# Side chains at the interface of a minibinder and a YlxP-like protein

Our target is a YlxP-like protein from Bacillota.

Here is the target sequence: MYVGVQEVTGRVIGSSSLKDKRRVIQSGLTRIKNKFNLSVAEVGHQDDRQWTTLAMAGVGSDKSIVEKELRGALRLLEETDGLMILDTDVTFV

And here is the starting minibinder: SKRINHLFFLVYKYVKTSEDNFIMIITMLRDAGVISEKQYKIIESKAKKAFKNGSSSLFHDAFGTMLDFVMGNPEQLDVAMEVFEEFVKIAEAQ

The two are predicted to dock like this:
Amino acid sequence: MYVGVQEVTGRVIGSSSLKDKRRVIQSGLTRIKNKFNLSVAEVGHQDDRQWTTLAMAGVGSDKSIVEKELRGALRLLEETDGLMILDTDVTFV
Amino acid sequence: SKRINHLFFLVYKYVKTSEDNFIMIITMLRDAGVISEKQYKIIESKAKKAFKNGSSSLFHDAFGTMLDFVMGNPEQLDVAMEVFEEFVKIAEAQ
């Protein structure tokens, strides 16, 4: 059994309010939830107008399948307008 | 574009753990005319404070300020990207 956790540090470009940032972040999280079997949330910088830390976790019997899901979710975030991805970290527990 | 985002990702990587790298990239940006001497001093002050305190929040303030000054000078953006590419080469060679 493999459990993979990916942490992503990003910045919402040109955001002037928490409402603007949260709208972009929620859109990205919703799209990940709709496409992948991952648990996903904002886990840091929740009160920052531009910065965000997102986490996502997957479970499976095959490590490469979990890695593929996490990479797919990251790619989806990279394609999100207004979101700049600056750091990623993947840990298997 | 994907190239710009990838360069920012790499610059963040090498700057996050090294004050010397942060000072190097802003020095290169100033010397290339991408940021002014006044802008350089603002970023430098924020970067030194961030590393002195070991604060992720202060680091993001410093890094975000650098990006805002670079992106706020769109006529020099091509030069800025060349500077970032050269910086990454130097940082990788270390």

Every structure we discuss is computed, and every statement about binding is inferred from those structures, with nothing measured.

## Helix 1, facing the target's M84 to D87

We begin with Y12I, in the binder's first helix. Once this mutation is made, the predicted interaction with the target is severely undermined. In the starting design, Y12 rests against the target's W51, L86 and D87, but with isoleucine the binder cannot be placed with confidence. A shorter, branched side chain probably cannot span the surface that the tyrosine ring covers. The starting design remains the current lead.

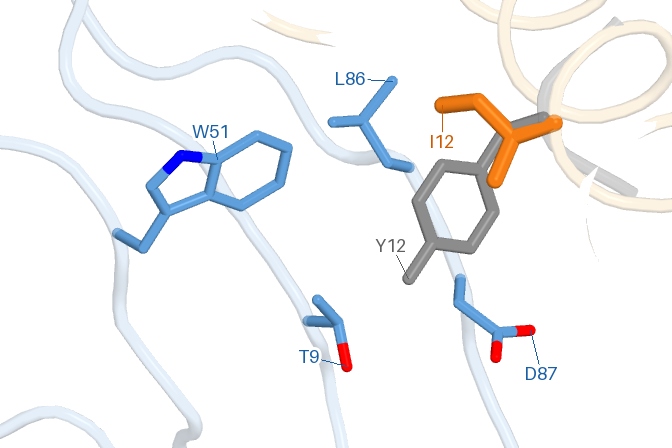
Y12I is laid onto the earlier design's pose, with the old side chain in gray, the new one in orange, and the target's T9, W51, L86 and D87 in blue. In every panel, a dashed line is a polar contact in that particular model; only those that persist from model to model count as bonds in the text.

One turn back along the helix, we have F8Q. In this model, the mutation appears to leave the binder far worse at binding the target. F8 lies against the target's M84, and the glutamine design has no reliable bound arrangement. Aromatic rings pair well with methionine, so a polar amide is presumably a poor substitute. We keep F8.

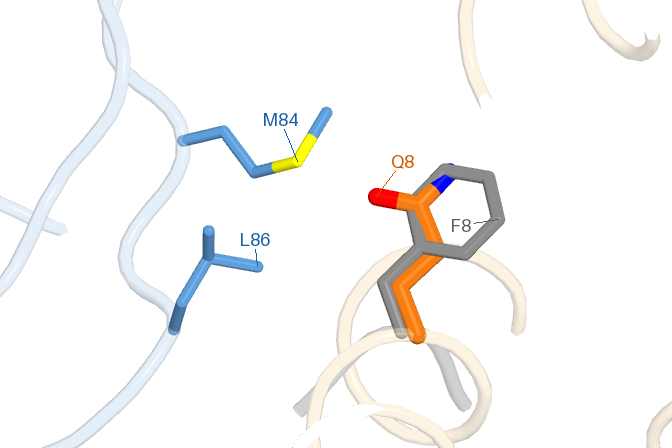
F8Q is shown beside the target's M84 and L86.

## Helices 1 and 4, near the target's L86 and H45

Now take two mutations together, F9A in helix 1 and S57D in helix 4. This design's predicted engagement with the target intensifies. F9 touches the target's L86 and D87, whereas alanine reaches only L86. S57 has no consistent partner, and aspartate just grazes the target's H45. Elsewhere, the binder's H60 gains a backbone hydrogen bond to the target's W51.

Perhaps the smaller residue at position 9 lets the helices settle better, although this design alone cannot tell us which mutation matters. Both go forward in the current lead.

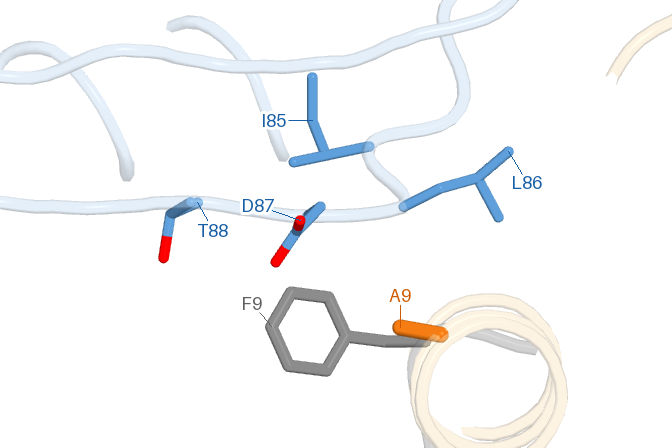
F9A is shown with the target's I85, L86, D87 and T88.

We stay at position 57 for D57T. Given this mutation, the model would expect essentially unaltered binding. Threonine gives up the aspartate's glancing contact with the target's H45, and the backbone hydrogen bond between binder H60 and target W51 disappears too. Neither seems decisive here, and the current lead stands.

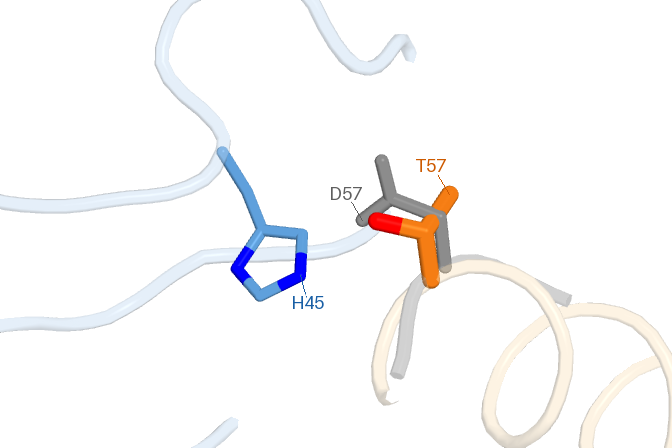
D57T is shown next to the target's H45.

What about D57N? Once it is made, the modelled interaction is preserved much as in the current lead. The neutral amide forms a hydrogen bond to the target's H45, and the binder's H60 also settles against that histidine, while binder G64 loses a backbone hydrogen bond to target R11. With aspartate, threonine and asparagine faring alike, a negative charge looks unnecessary at this position. D57 stays.

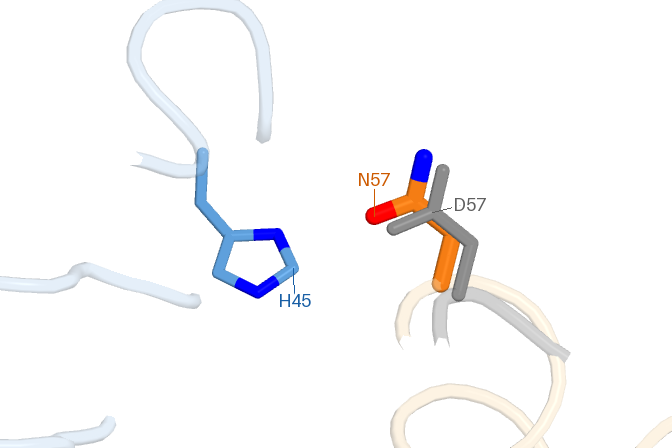
D57N is shown next to the target's H45.

Next we pair A9I in helix 1 with F63V in helix 4. In this model, the pair appears to leave the binder much worse at binding. Isoleucine adds the target's I85 to the L86 contact that alanine makes. F63 also leans on the target's L86, but valine loses that contact and only brushes the target's W51. That tryptophan, in turn, loses its packing with binder Y12 and its backbone hydrogen bond with binder H60.

The cause could be crowding at position 9, a gap at position 63, or both. Neither mutation is kept.

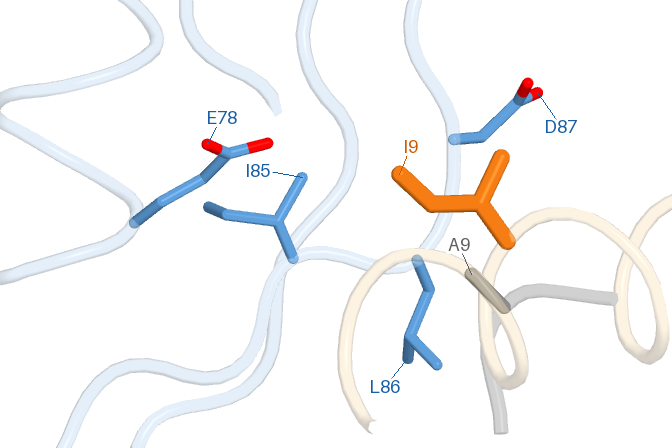
A9I is shown with the target's E78, I85, L86 and D87.

Now consider H60Y, in helix 4. This variant's engagement with the target is predicted to intensify. Histidine hydrogen-bonds to the target's H45 and lies against its W51. Tyrosine packs against both and retains the backbone hydrogen bond to W51, which suggests that a broader aromatic face serves better than the polar link to H45.

The neighbors adjust as well. Binder L67 gains contact with the target's R11 and I13, while binder Y12 leaves target W51 and binder G64 loses its backbone hydrogen bond to target R11. H60Y joins F9A and S57D in the current lead.

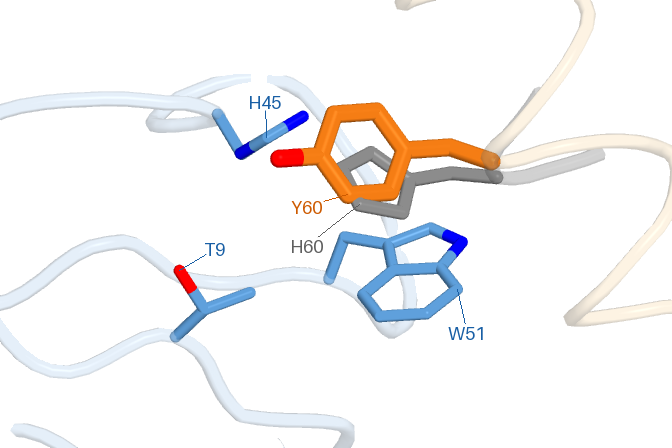
H60Y is shown among the target's T9, H45 and W51.

Back in helix 1, A9F restores the starting residue. Given this mutation, the model would expect greatly diminished binding. Alanine sits against the target's L86, whereas phenylalanine leaves the binder with no dependable placement. Position 9 changes alone this time, so we have direct support for a small side chain. The starting design does dock with F9, however, so the cost of the ring may depend on the surrounding residues. We keep A9.

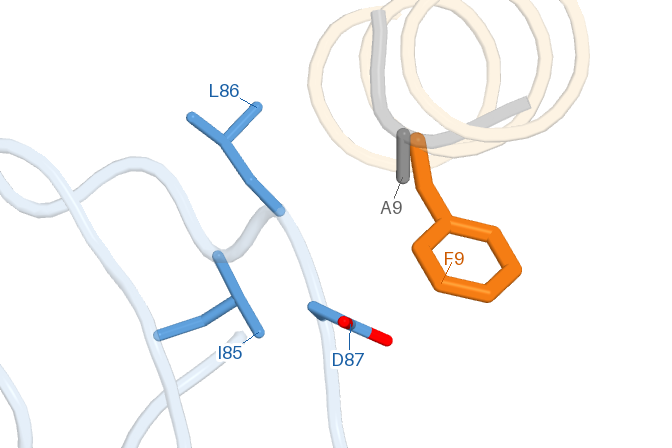
A9F is shown with the target's I85, L86 and D87.

## Positions 5 and 67, around the target's M84

We move toward the start of helix 1 for N5F. Once it is made, the predicted interaction stays about level with the current lead. Asparagine touches the target's M84, and phenylalanine extends that contact to the target's I13 and L83. The extra hydrophobic packing brings no evident benefit, and N5 stays.

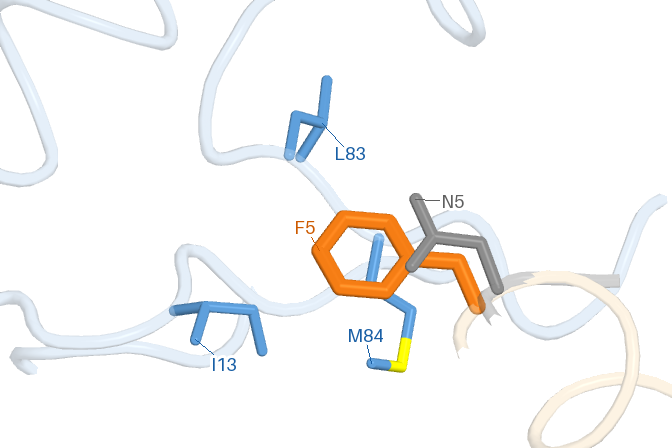
N5F is shown with the target's I13, L83 and M84.

At the same position comes N5Q. In this model, it appears to leave the binder far worse at binding the target. Glutamine carries the same amide on a side chain one carbon longer, and it still touches the target's M84. Over in helix 4, though, binder L67 loses the target's I13 and M84, so the effect may be indirect. The current lead is unchanged.

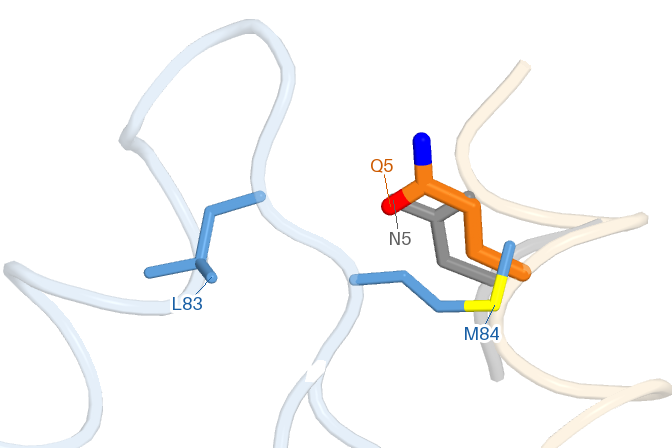
N5Q is shown beside the target's L83 and M84.

Then we have N5S. This variant's modelled engagement with the target remains steady. Serine keeps the asparagine's contact with the target's M84. Since a small polar residue and a large aromatic one are both tolerated, size alone does not seem to govern this position. We continue with N5.

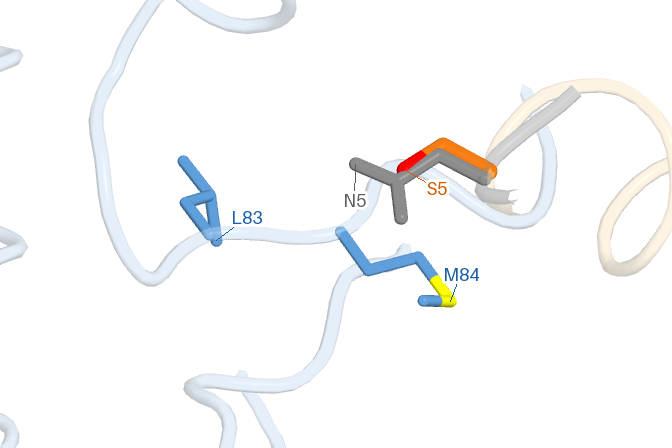
N5S is shown beside the target's L83 and M84.

We cross to helix 4 for L67F. Given this mutation, the model would expect sharply diminished binding. Leucine contacts the target's R11, I13 and M84. Phenylalanine holds on to I13 and M84 but loses R11, and the binder's F8 also comes away from M84. A rigid ring here plausibly disturbs the way the two helices share that methionine. The mutation is dropped.

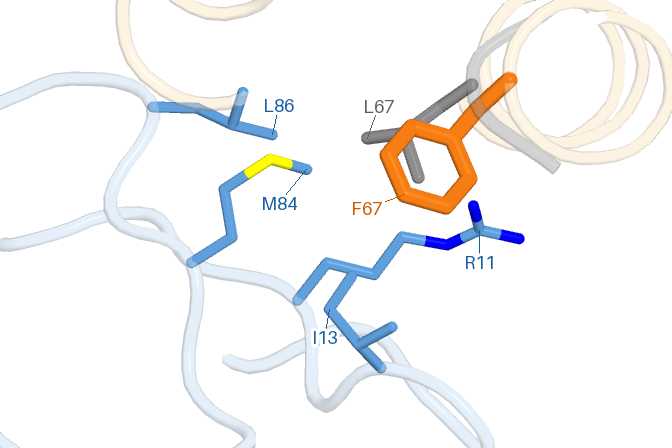
L67F is shown among the target's R11, I13, M84 and L86.

## Positions 60 and 12, by the target's W51 and D87

Our next design carries Y60T. Once this mutation is made, the computed interaction is heavily undermined. Threonine still touches the target's W51, but it lacks the tyrosine's backbone hydrogen bond there and its contact with the target's H45. Binder L67 also loses the target's R11, I13 and M84. The ring may therefore help seat a whole stretch of helix 4, and Y60 stays.

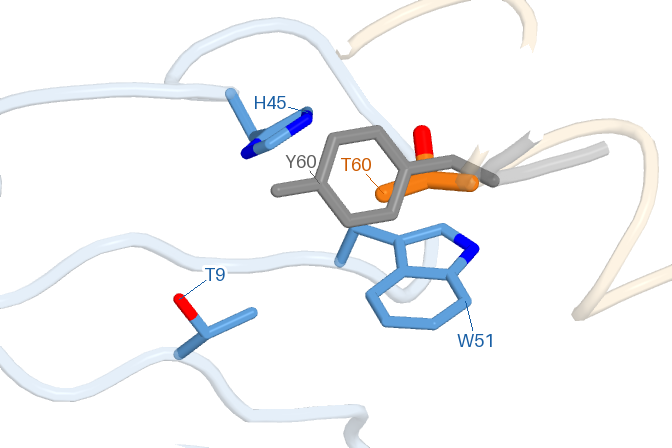
Y60T is shown with the target's T9, H45 and W51.

Now for Y12R, in helix 1. In this model, it appears to leave the binder much worse at binding. In the current lead, Y12 lies over the target's L86 and D87, and with arginine no convincing complex emerges. You might expect a positive charge to suit D87, but arginine and isoleucine both fare poorly, which points to a need for the tyrosine's shape or chemistry. We keep Y12.

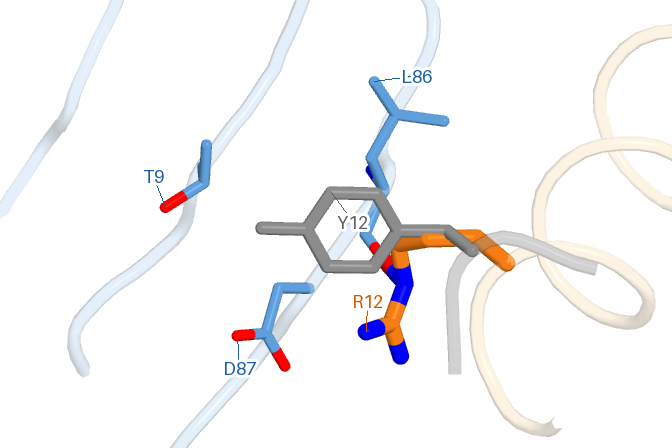
Y12R is shown with the target's T9, L86 and D87.

## Around the target's M84, R11 and E79

We return to position 5 with N5I. This variant's predicted engagement with the target fades markedly. Isoleucine touches the target's M84 as asparagine does, yet binder L67 loses the target's R11 and I13. As with glutamine, the visible change lies in the other helix. The local contacts do not explain why these two residues are costly while phenylalanine and serine are tolerated. N5 remains.

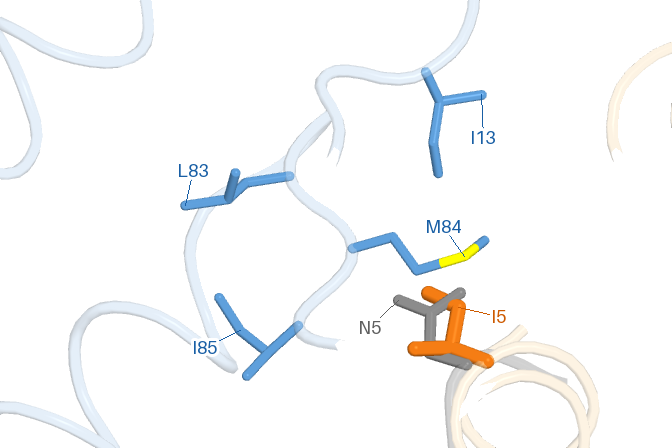
N5I is shown with the target's I13, L83, M84 and I85.

In helix 4, L67I moves the side chain's branch closer to the backbone. Given this mutation, the model would expect improved binding. Isoleucine keeps the leucine's contacts with the target's R11 and M84 and gives up I13, while binder Y60 gains the target's T9. The two residues are the same size, so the gain probably comes from shape and a subtly different seating of the helix. Contact between this position and I13 is apparently dispensable. L67I enters the current lead.

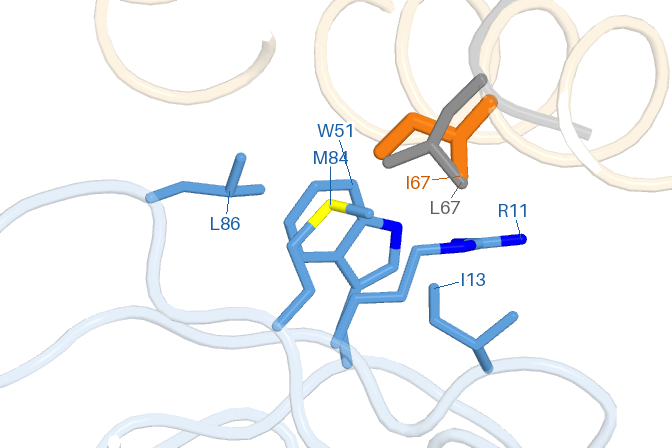
L67I is shown among the target's R11, I13, W51, M84 and L86.

Now we combine K2Y in helix 1 with G64F in helix 4. Once both are made, the predicted interaction is severely undermined. In the current lead, K2 lies against the target's E79 and forms a salt bridge with it, while G64 just skims the target's R11 and W51. The double mutant cannot be docked with confidence. Tyrosine removes a charge pair and phenylalanine adds bulk where there may be little room, but we cannot separate the two effects. Neither is kept.

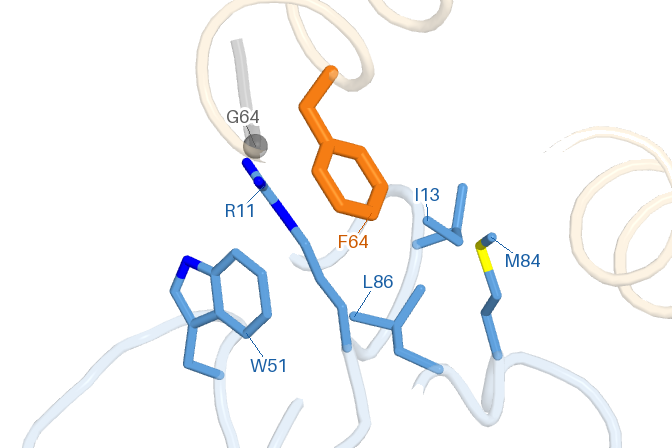
G64F is shown among the target's R11, I13, W51, M84 and L86.

## The interface as a whole

The best design overall carries F9A, S57D, H60Y and L67I. It is predicted to bind far better than the starting design, and its interface is modelled with confidence.

Here is its sequence: SKRINHLFALVYKYVKTSEDNFIMIITMLRDAGVISEKQYKIIESKAKKAFKNGSSDLFYDAFGTMIDFVMGNPEQLDVAMEVFEEFVKIAEAQ

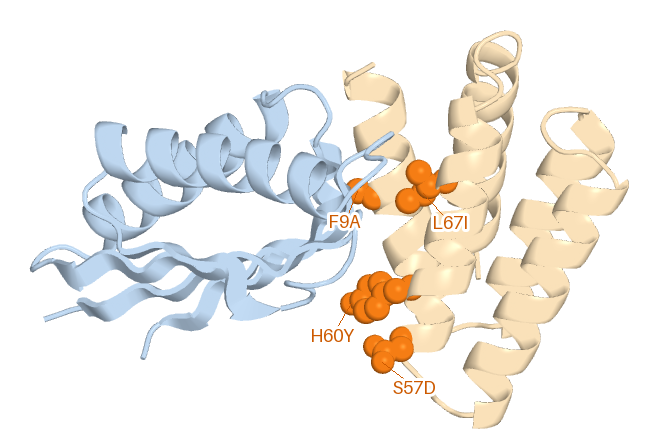
The whole final complex is shown with the target in pale blue, the binder in pale orange, and the side chains that differ from the start as orange spheres.

So what does this target want from a binder? Along helix 1, the predictions favor phenylalanine at position 8 against the target's M84, tyrosine at 12 over its L86 and D87, and a small alanine at 9 beside L86. Along helix 4, they favor tyrosine at 60 against the target's T9, H45 and W51, and isoleucine at 67 against its R11 and M84.

Around that core, the best model has binder F63 on target L86 and binder M71 on target I13, with salt bridges from the binder's K2, K16 and D68 to the target's E79, D87 and R11, respectively. None of these binder residues is mutated alone, so their individual worth is unknown. There is some freedom at position 57, which accepts aspartate, threonine or asparagine, and at position 5, which accepts asparagine, serine or phenylalanine.

The predictions argue against giving up the rings at positions 8, 12 and 60, against phenylalanine at 9 or 67, and against glutamine or isoleucine at 5. They also disfavor A9I paired with F63V, and K2Y paired with G64F. Above all, they favor aromatic rings on the target's M84 to D87 strand and its W51, with smaller hydrophobic neighbors that appear to leave those rings room to settle.